# Changes to a minibinder against an archaeal lipoate–protein ligase

The target was lipoate–protein ligase from Archaea.

Target sequence: MTTKVETNGGRNSAMTNGGRTLLSADYKAPGGKLLRVRLRETGGRIESAKISGDFFLIPEDSLAKLEMMLEDVPLKEEELKLLVDRFFRGTSAQGLGVTPDDFVKAILAAKPGESGF

Starting binder sequence: SKTIAEYRKEAARSVFRPPGGEPDPEYFRANFYIRKYETRNMSKEERIEVRESFKERSERKLEAFELSEENRRELEELYEEIEREIEELRQ

In silico complex, binder last:
């Protein structure tokens, strides 16, 4: 089982093309599940989001719905917490092995890292 | 008229409308007005693209959820408004 895996909860990358920024991160949730996030970001807002990993959401279309609802959301902690919380409460979606907070943290991990001055 | 901060608060409050977890039309309307404000100084062509993209993404969300007739009608009214704005911009 054990292979030395460098899990970087804040590991991300950024690439800017035509005013769009491609962001990605791998996030290891406290419960052990891996969440992989890829975002296209424009003007501080999520243009598109893809989230994958070794977790499950039920019903089976919940992940696609979450990805759709993330579109146009400001890439800021307060806004993400509110949307994700409202999604899980409002749609009856349930994560197996992951929590709503895990998704928030995974998405935030894709933001460009802290910058020096 | 509302400020951007007011629209942001309204969007945050109205993401889903009880009881069934369907998207709230006011969430989309607030976000549309926020996007219009943010892009107000872009070229005509860019402002058209913003409207087209917003409507397309919003429509995909509509297809992903089962909506009440009331919410469907409210969303359709928003989309008709967006289409009229696109038509006006093209003239």
């Amino acid at each position: 089982m054990t292979t030395k895996v460098e899990t970087n909860g804040g590991r991300n990358s950024a690439m800017t093309n035509g005013g769009r920024t491609l962001l990605s991160a791998d996030y290891k949730a406290p419960g052990g599940k891996l969440l992989r996030v890829r975002l296209r970001e424009t003007g501080g807002r999520i243009e598109s989001a893809k989230i994958s990993g070794d977790f499950f959401l039920i019903p089976e279309d919940s992940l696609a719905k979450l990805e759709m609802m993330l579109e146009d959301v400001p890439l800021k902690e307060e806004e993400l917490k509110l949307l994700v919380d409202r999604f899980f409460r409002g749609t009856s979606a349930q994560g197996l092995g992951v929590t709503p907070d895990d998704f928030v943290k995974a998405i935030l991990a894709a933001k460009p890292g802290e910058s020096g001055f | 008229s509302k400020t951007i901060a007011e629209y942001r608060k309204e969007a945050a409050r109205s993401v889903f409308r009880p009881p069934g977890g369907e998207p709230d039309p006011e969430y989309f309307r607030a976000n549309f007005y926020i996007r219009k404000y943010e892009t107000r100084n872009m070229s005509k062509e860019e402002r058209i693209e913003v409207r087209e993209s917003f409507k397309e993404r919003s429509e995909r969300k509509l297809e992903a959820f089962e909506l009440s007739e009331e919410n469907r009608r409210e969303l359709e009214e928003l989309y008709e408004e967006i289409e009229r704005e696109i038509e006006e911009l093209r003239q």

All structures and binding outcomes described here were computational predictions, not measurements.

## Design 1: R13D and R35H

With R13D and R35H, the design scored about level with the starting binder, which remained the current lead. In binder helix 1, D13 replaced a backbone hydrogen bond to target R86 with a salt bridge, while H35 in helix 2 lost a marginal contact with target R45. The new charge pair brought no net gain.

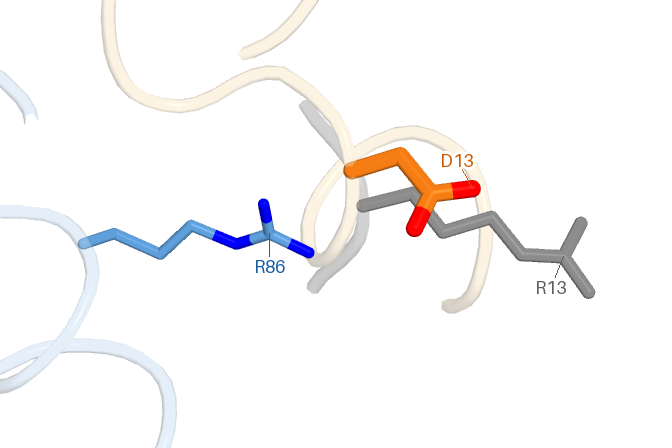
R13D beside target R86, with the old side chain in gray, the new one in orange and the target in blue. These views use one predicted model apiece and draw its polar contacts as dashes; the description keeps to bonds found in a majority of the models.

## Design 2: R60L and F65Y

The predicted effect of R60L and F65Y was negative. Binder R60, in helix 3, had formed a salt bridge with target E71, and loop residue F65 had rested against target K65 and M69. The variant could not be placed reliably, so losing that bridge was only a possible cause.

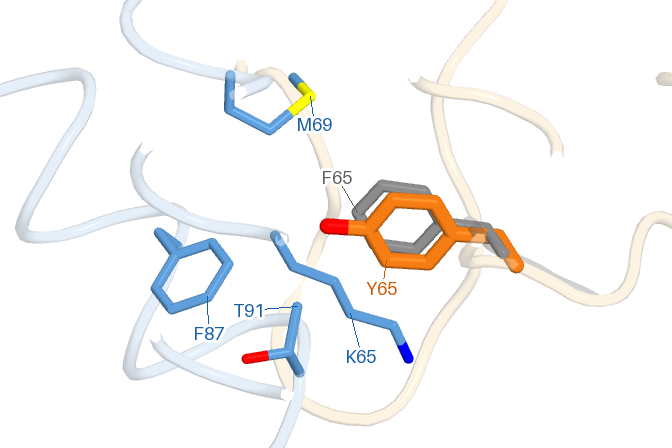
F65Y superimposed on the current lead's pose, with target K65, M69, F87 and T91.

## Design 3: F16Y and I34E

F16Y with I34E was predicted to be tolerated, without displacing the current lead. The binder shifted, and its position 16 in helix 1 exchanged target M69, R86, F87 and T91 for L82. In helix 2, E34 formed a salt bridge with target R45, which isoleucine had only grazed. Gains and losses appeared to cancel.

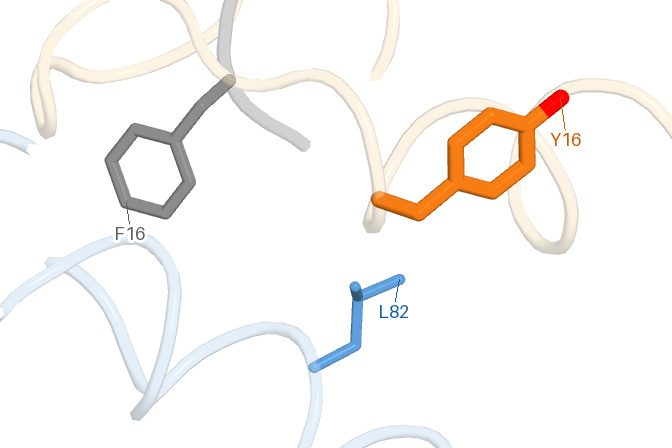
F16Y near target L82, with the previous binder superimposed on the new pose.

## Design 4: G21N and K61H

The modelled interface deteriorated with G21N and K61H. Binder K61, in helix 3, had lain against target M68, M69 and E71 and hydrogen-bonded to the E71 backbone. Histidine kept only M68, suggesting that lysine's reach mattered. Binder loop position 21 stayed marginal, and binder A12 and V15 lost contacts with target R86.

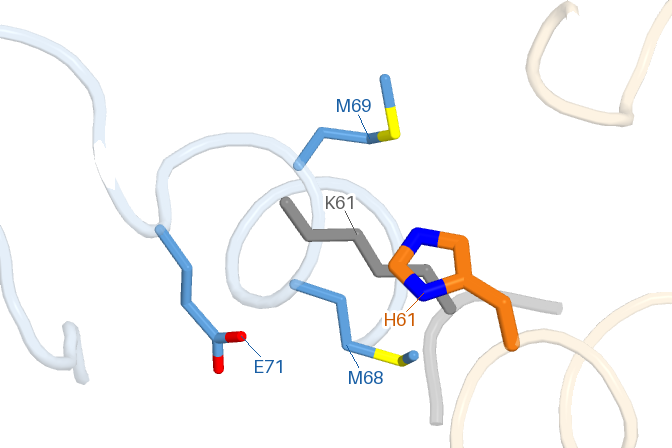
K61H with target M68, M69 and E71.

## Design 5: F16I and A64W

The design carrying F16I and A64W scored below the current lead. In binder helix 3, W64 extended alanine's contact with target M68 to target D61, A64 and K65. However, the pose shifted and binder I16 made no lasting contact, so lost aromatic packing may have outweighed the added surface.

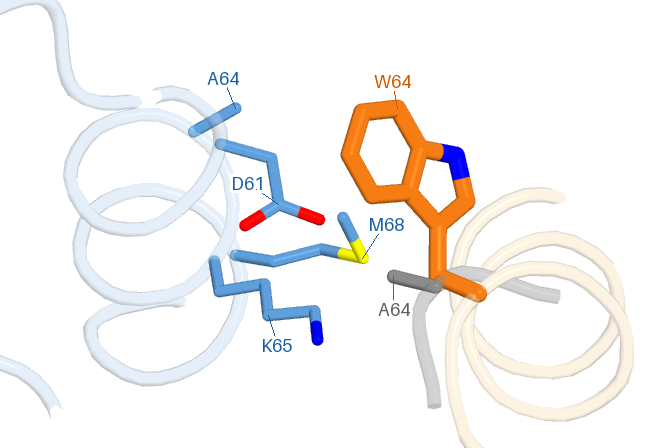
Binder A64W with target D61, A64, K65 and M68.

## Design 6: Y27R and R57L

Together, Y27R and R57L were predicted to be severely damaging. Binder Y27 in helix 2 had contacted target M69, and R57 in helix 3 had formed salt bridges with target E71 and D72. Leucine cannot pair with these acids, but the variant's pose was uncertain and neither change could be blamed alone.

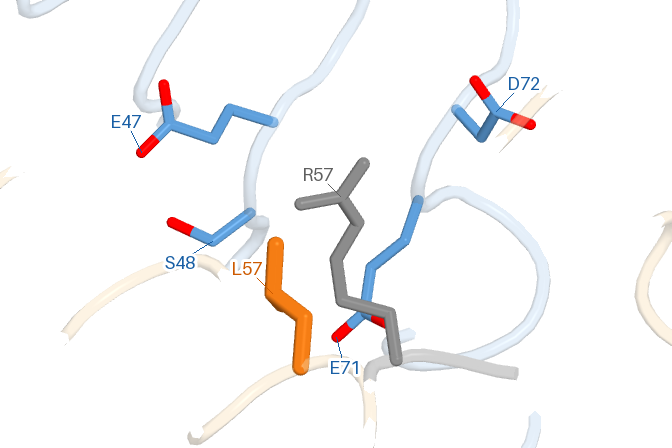
R57L with target E47, S48, E71 and D72.

## Design 7: F54W and R60K

F54W and R60K had a negative predicted effect. Binder F54, in helix 3, had made no persistent target contact, and K60 conserved the charge that had paired with target E71. No dependable pose emerged, and the contacts left the result unexplained.

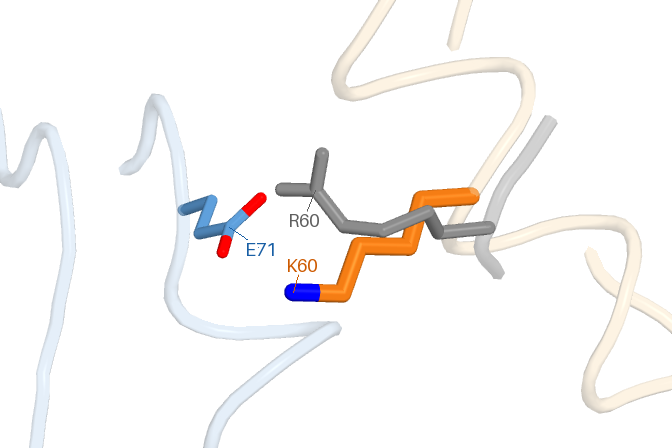
R60K beside target E71.

## Design 8: P23S and R57A

With P23S and R57A, the design scored far below the current lead. Its placement was unresolved. Binder loop residue P23 had lacked a stable target contact, making the removal of R57's bridges to target E71 and D72 the likelier cause, although replacing proline could also have loosened the loop.

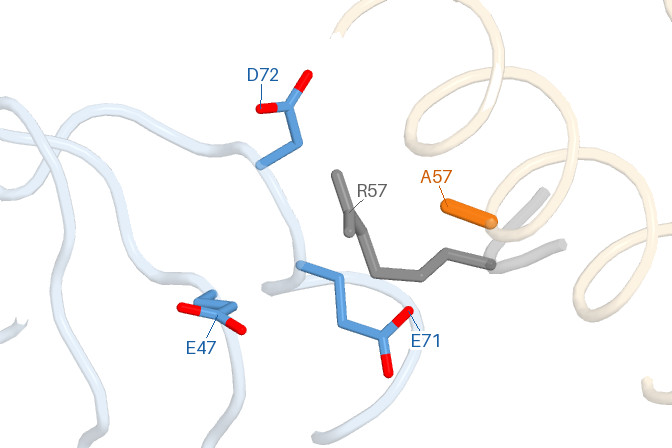
R57A with target E47, E71 and D72.

## Design 9: R57L and K61L

The modelled interface deteriorated sharply under R57L and K61L. Both binder residues had engaged target E71, with R57 also reaching D72 and K61 covering M68 and M69. No reliable arrangement was found. Leucine might suit the methionines, but presumably could not replace the polar interactions at the acidic loop.

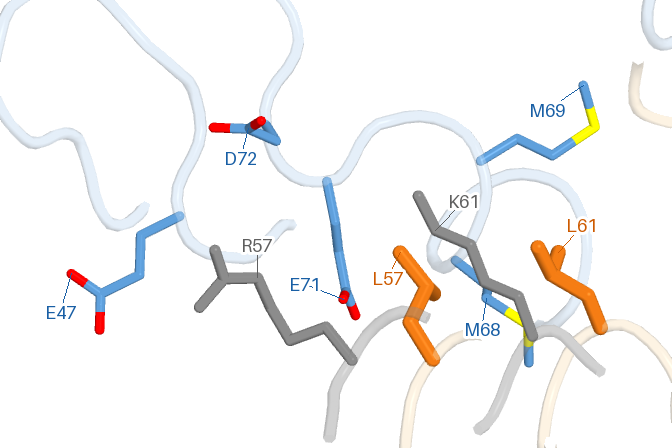
K61L and R57L with target E47, M68, M69, E71 and D72.

## Design 10: R57M and R60K

R57M combined with R60K was predicted to be damaging. Binder K60 retained the salt bridge to target E71, whereas M57 merely lay against target E71 and D72. The pose shifted, rearranging contacts around target R86. Neutral packing appeared to be an inadequate substitute for arginine's charge.

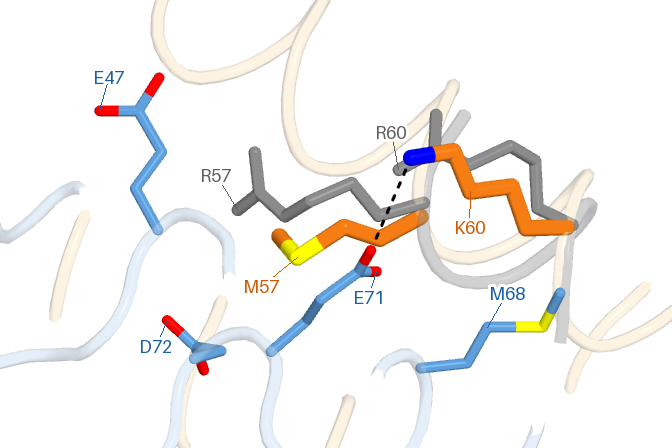
R57M and R60K with target E47, M68, E71 and D72.

## Design 11: R57H and R60I

The predicted effect of R57H and R60I was strongly negative. Both binder arginines had paired with target E71, and neither a mostly neutral histidine nor isoleucine would readily do so. This explanation remained tentative because the variant's position was poorly defined.

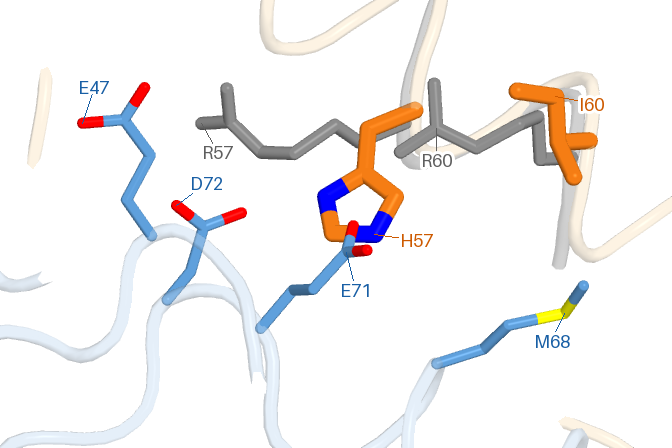
R57H and R60I superimposed on the current lead's pose, with target E47, M68, E71 and D72.

## Design 12: P19N and S58A

The modelled interface improved greatly with P19N and S58A, and this design became the current lead. Direct contacts explained little: binder loop residue N19 gained only a glancing contact with target R86, and position 58 in helix 3 still made no steady one.

The pose shifted, however. Binder S14 gained a backbone hydrogen bond to target R86 as A12 lost one, binder V15 moved from target R86 to E79, and binder F16 left target M69 and gained L82. Altered loop flexibility or helix stability may have allowed this, but the changes were not tested separately.

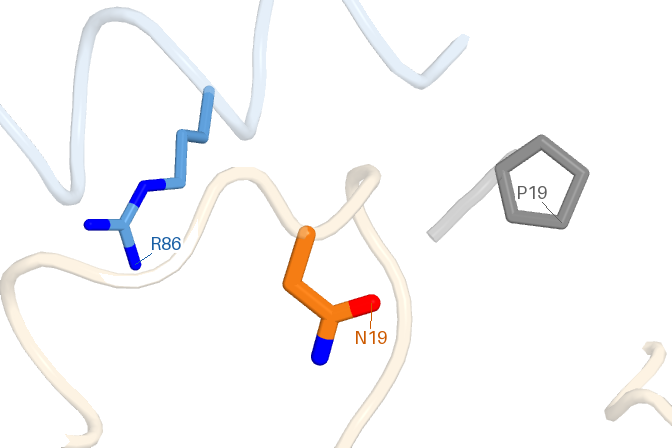
P19N near target R86, with the previous binder superimposed on the new pose.

## Design 13: G21T and P23W

Adding G21T and P23W gave a design that scored far below the current lead. In the binder loop, T21 settled against target G90, which glycine had only brushed, but W23 lost proline's packing against target M69. Binder S14 also lost its bond to target R86. Tryptophan may have fitted this loop poorly.

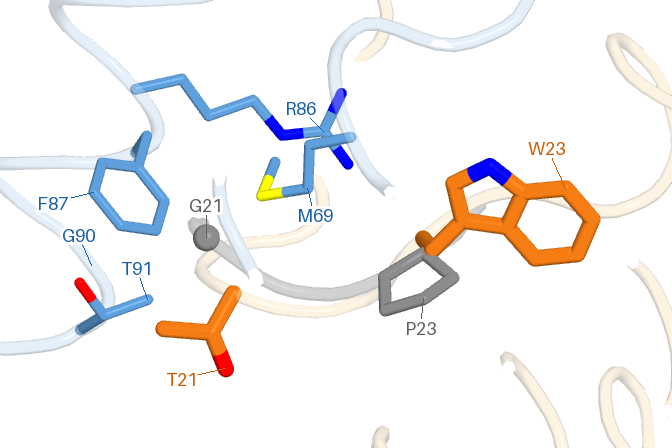
G21T and P23W with target M69, R86, F87, G90 and T91.

## Design 14: N19Q and N31Y

N19Q and N31Y were predicted to be highly damaging. Binder Q19 made fuller contact with target R86, and Y31 in helix 2 reached beyond target D72 to R45 and P74. Meanwhile, binder K61 lost target M68. The larger side chains may have disturbed the fit, although the contacts did not explain so large a decline.

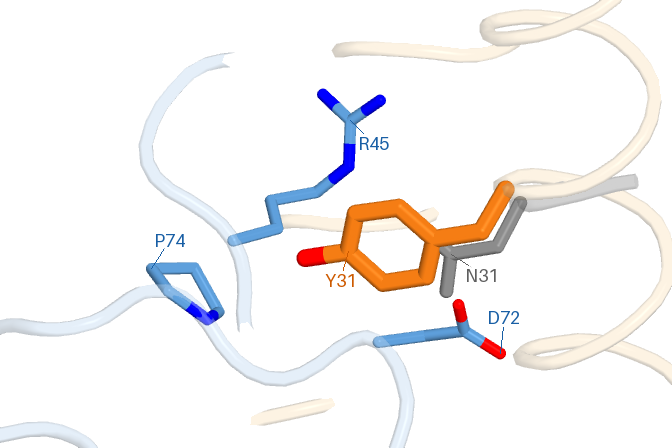
N31Y with target R45, D72 and P74.

## Design 15: G21A and Y27R

G21A and Y27R had a positive predicted effect, and both were carried into the current lead. Binder A21 turned a glancing contact with target G90 into packing. R27 gave up tyrosine's hydrogen bond to the target D72 backbone and lay loosely near target M69, E71, D72, V73 and L83.

Elsewhere, binder R57 gained a salt bridge to target E71, and binder F16 replaced S14 in backbone bonding to target R86. Either the small methyl group or the added positive charge near the acidic loop could have helped. The result also pointed to R57L as the main problem in design 6, though the background differed.

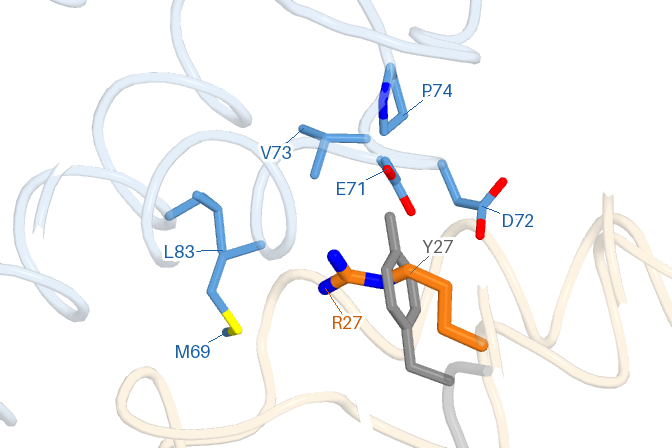
Y27R with target M69, E71, D72, V73, P74 and L83.

## Design 16: F16Y and R35G

The modelled interface neither improved nor deteriorated appreciably with F16Y and R35G, so the current lead was kept. Binder Y16 preserved the packing against target L82 and the backbone bond to R86. G35 lost contact with target T42 but removed a positive charge near target R20, possibly offsetting effects. Binder R57 also lost its bridge to target E71.

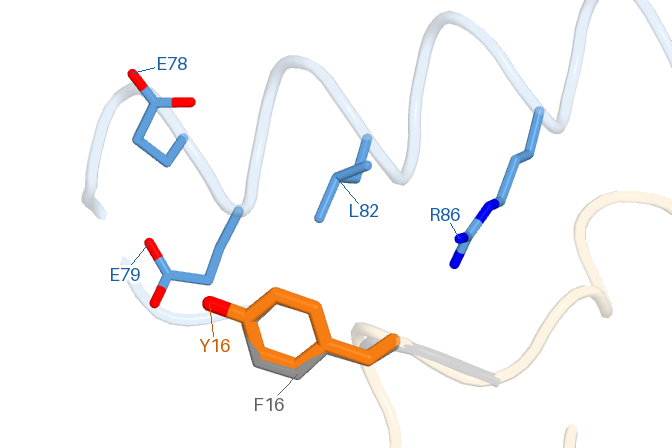
F16Y with target E78, E79, L82 and R86.

## Design 17: R17Y and N31I

With R17Y and N31I, the design scored below the current lead. Binder loop residue Y17 kept the backbone bond to target R86 and added packing against L83. I31 still contacted target D72 but lost asparagine's hydrogen bond to R45. Binder E38 lost its bridge to target R45, binder R27 approached that like charge, and binder V15 and F16 lost their bonds to target R86. These polar costs probably outweighed the new packing.

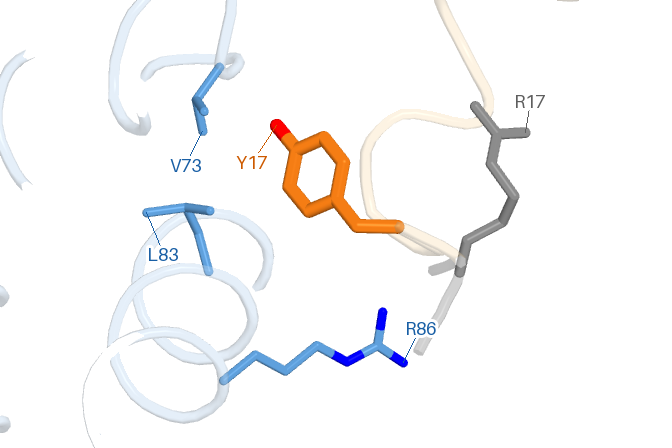
R17Y with target V73, L83 and R86.

## Design 18: A21K and N31L

The predicted effect of A21K and N31L was strongly negative. Binder L31 remained against target D72 but could not hydrogen-bond to R45, echoing isoleucine. K21 only skimmed target G90, and binder V15 lost target E79. Both changes may have contributed.

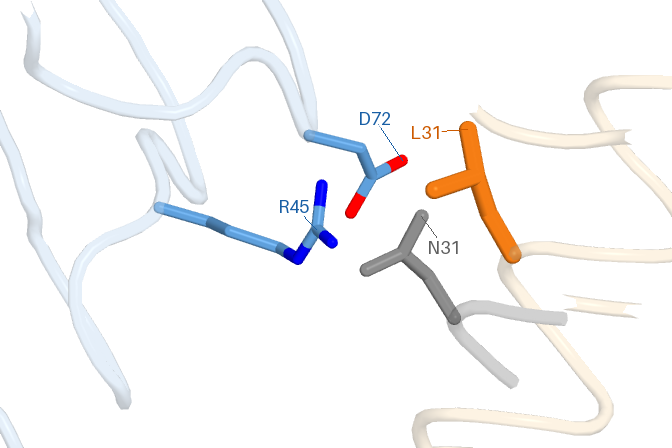
N31L with target R45 and D72.

## The combined changes: P19N, G21A, Y27R and S58A

Design 15 was the best overall, scoring far above the starting binder with a confidently predicted interface.

Final binder sequence: SKTIAEYRKEAARSVFRPNGAEPDPERFRANFYIRKYETRNMSKEERIEVRESFKERAERKLEAFELSEENRRELEELYEEIEREIEELRQ

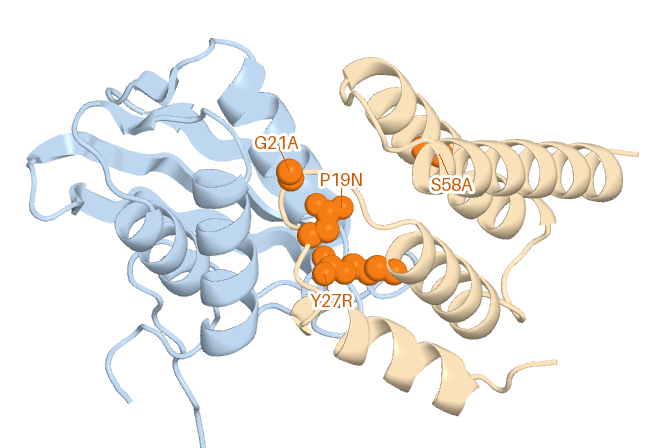
The final complex, with the target in pale blue, the binder in pale orange and side chains that differ from the start as orange spheres.

## What the predictions favored

The predictions favored long, positive side chains at binder positions 57, 60 and 61, facing the target's acidic E71–D72 loop. Every design that altered any of them scored lower, even with lysine at 60. Alongside, binder P23, A64 and F65 covered the target's M68–M69 patch.

Around target R86, the final lead used backbone hydrogen bonds from binder residues 15–17, with an aromatic residue at 16 against target L82, where tyrosine was tolerated. Alanine was favored at binder position 21, against target G90. Binder N31 and E38 supplied polar partners for target R45, and binder E49 paired with target R20.

Because changes came in pairs, individual preferences remained inferences, and the largest gain came from N19 with A58, which made little direct contact. The predictions argued against neutralizing the basic residues at 57, 60 and 61, replacing P23, enlarging position 21 beyond alanine, or exchanging N31 for a hydrophobic or aromatic side chain.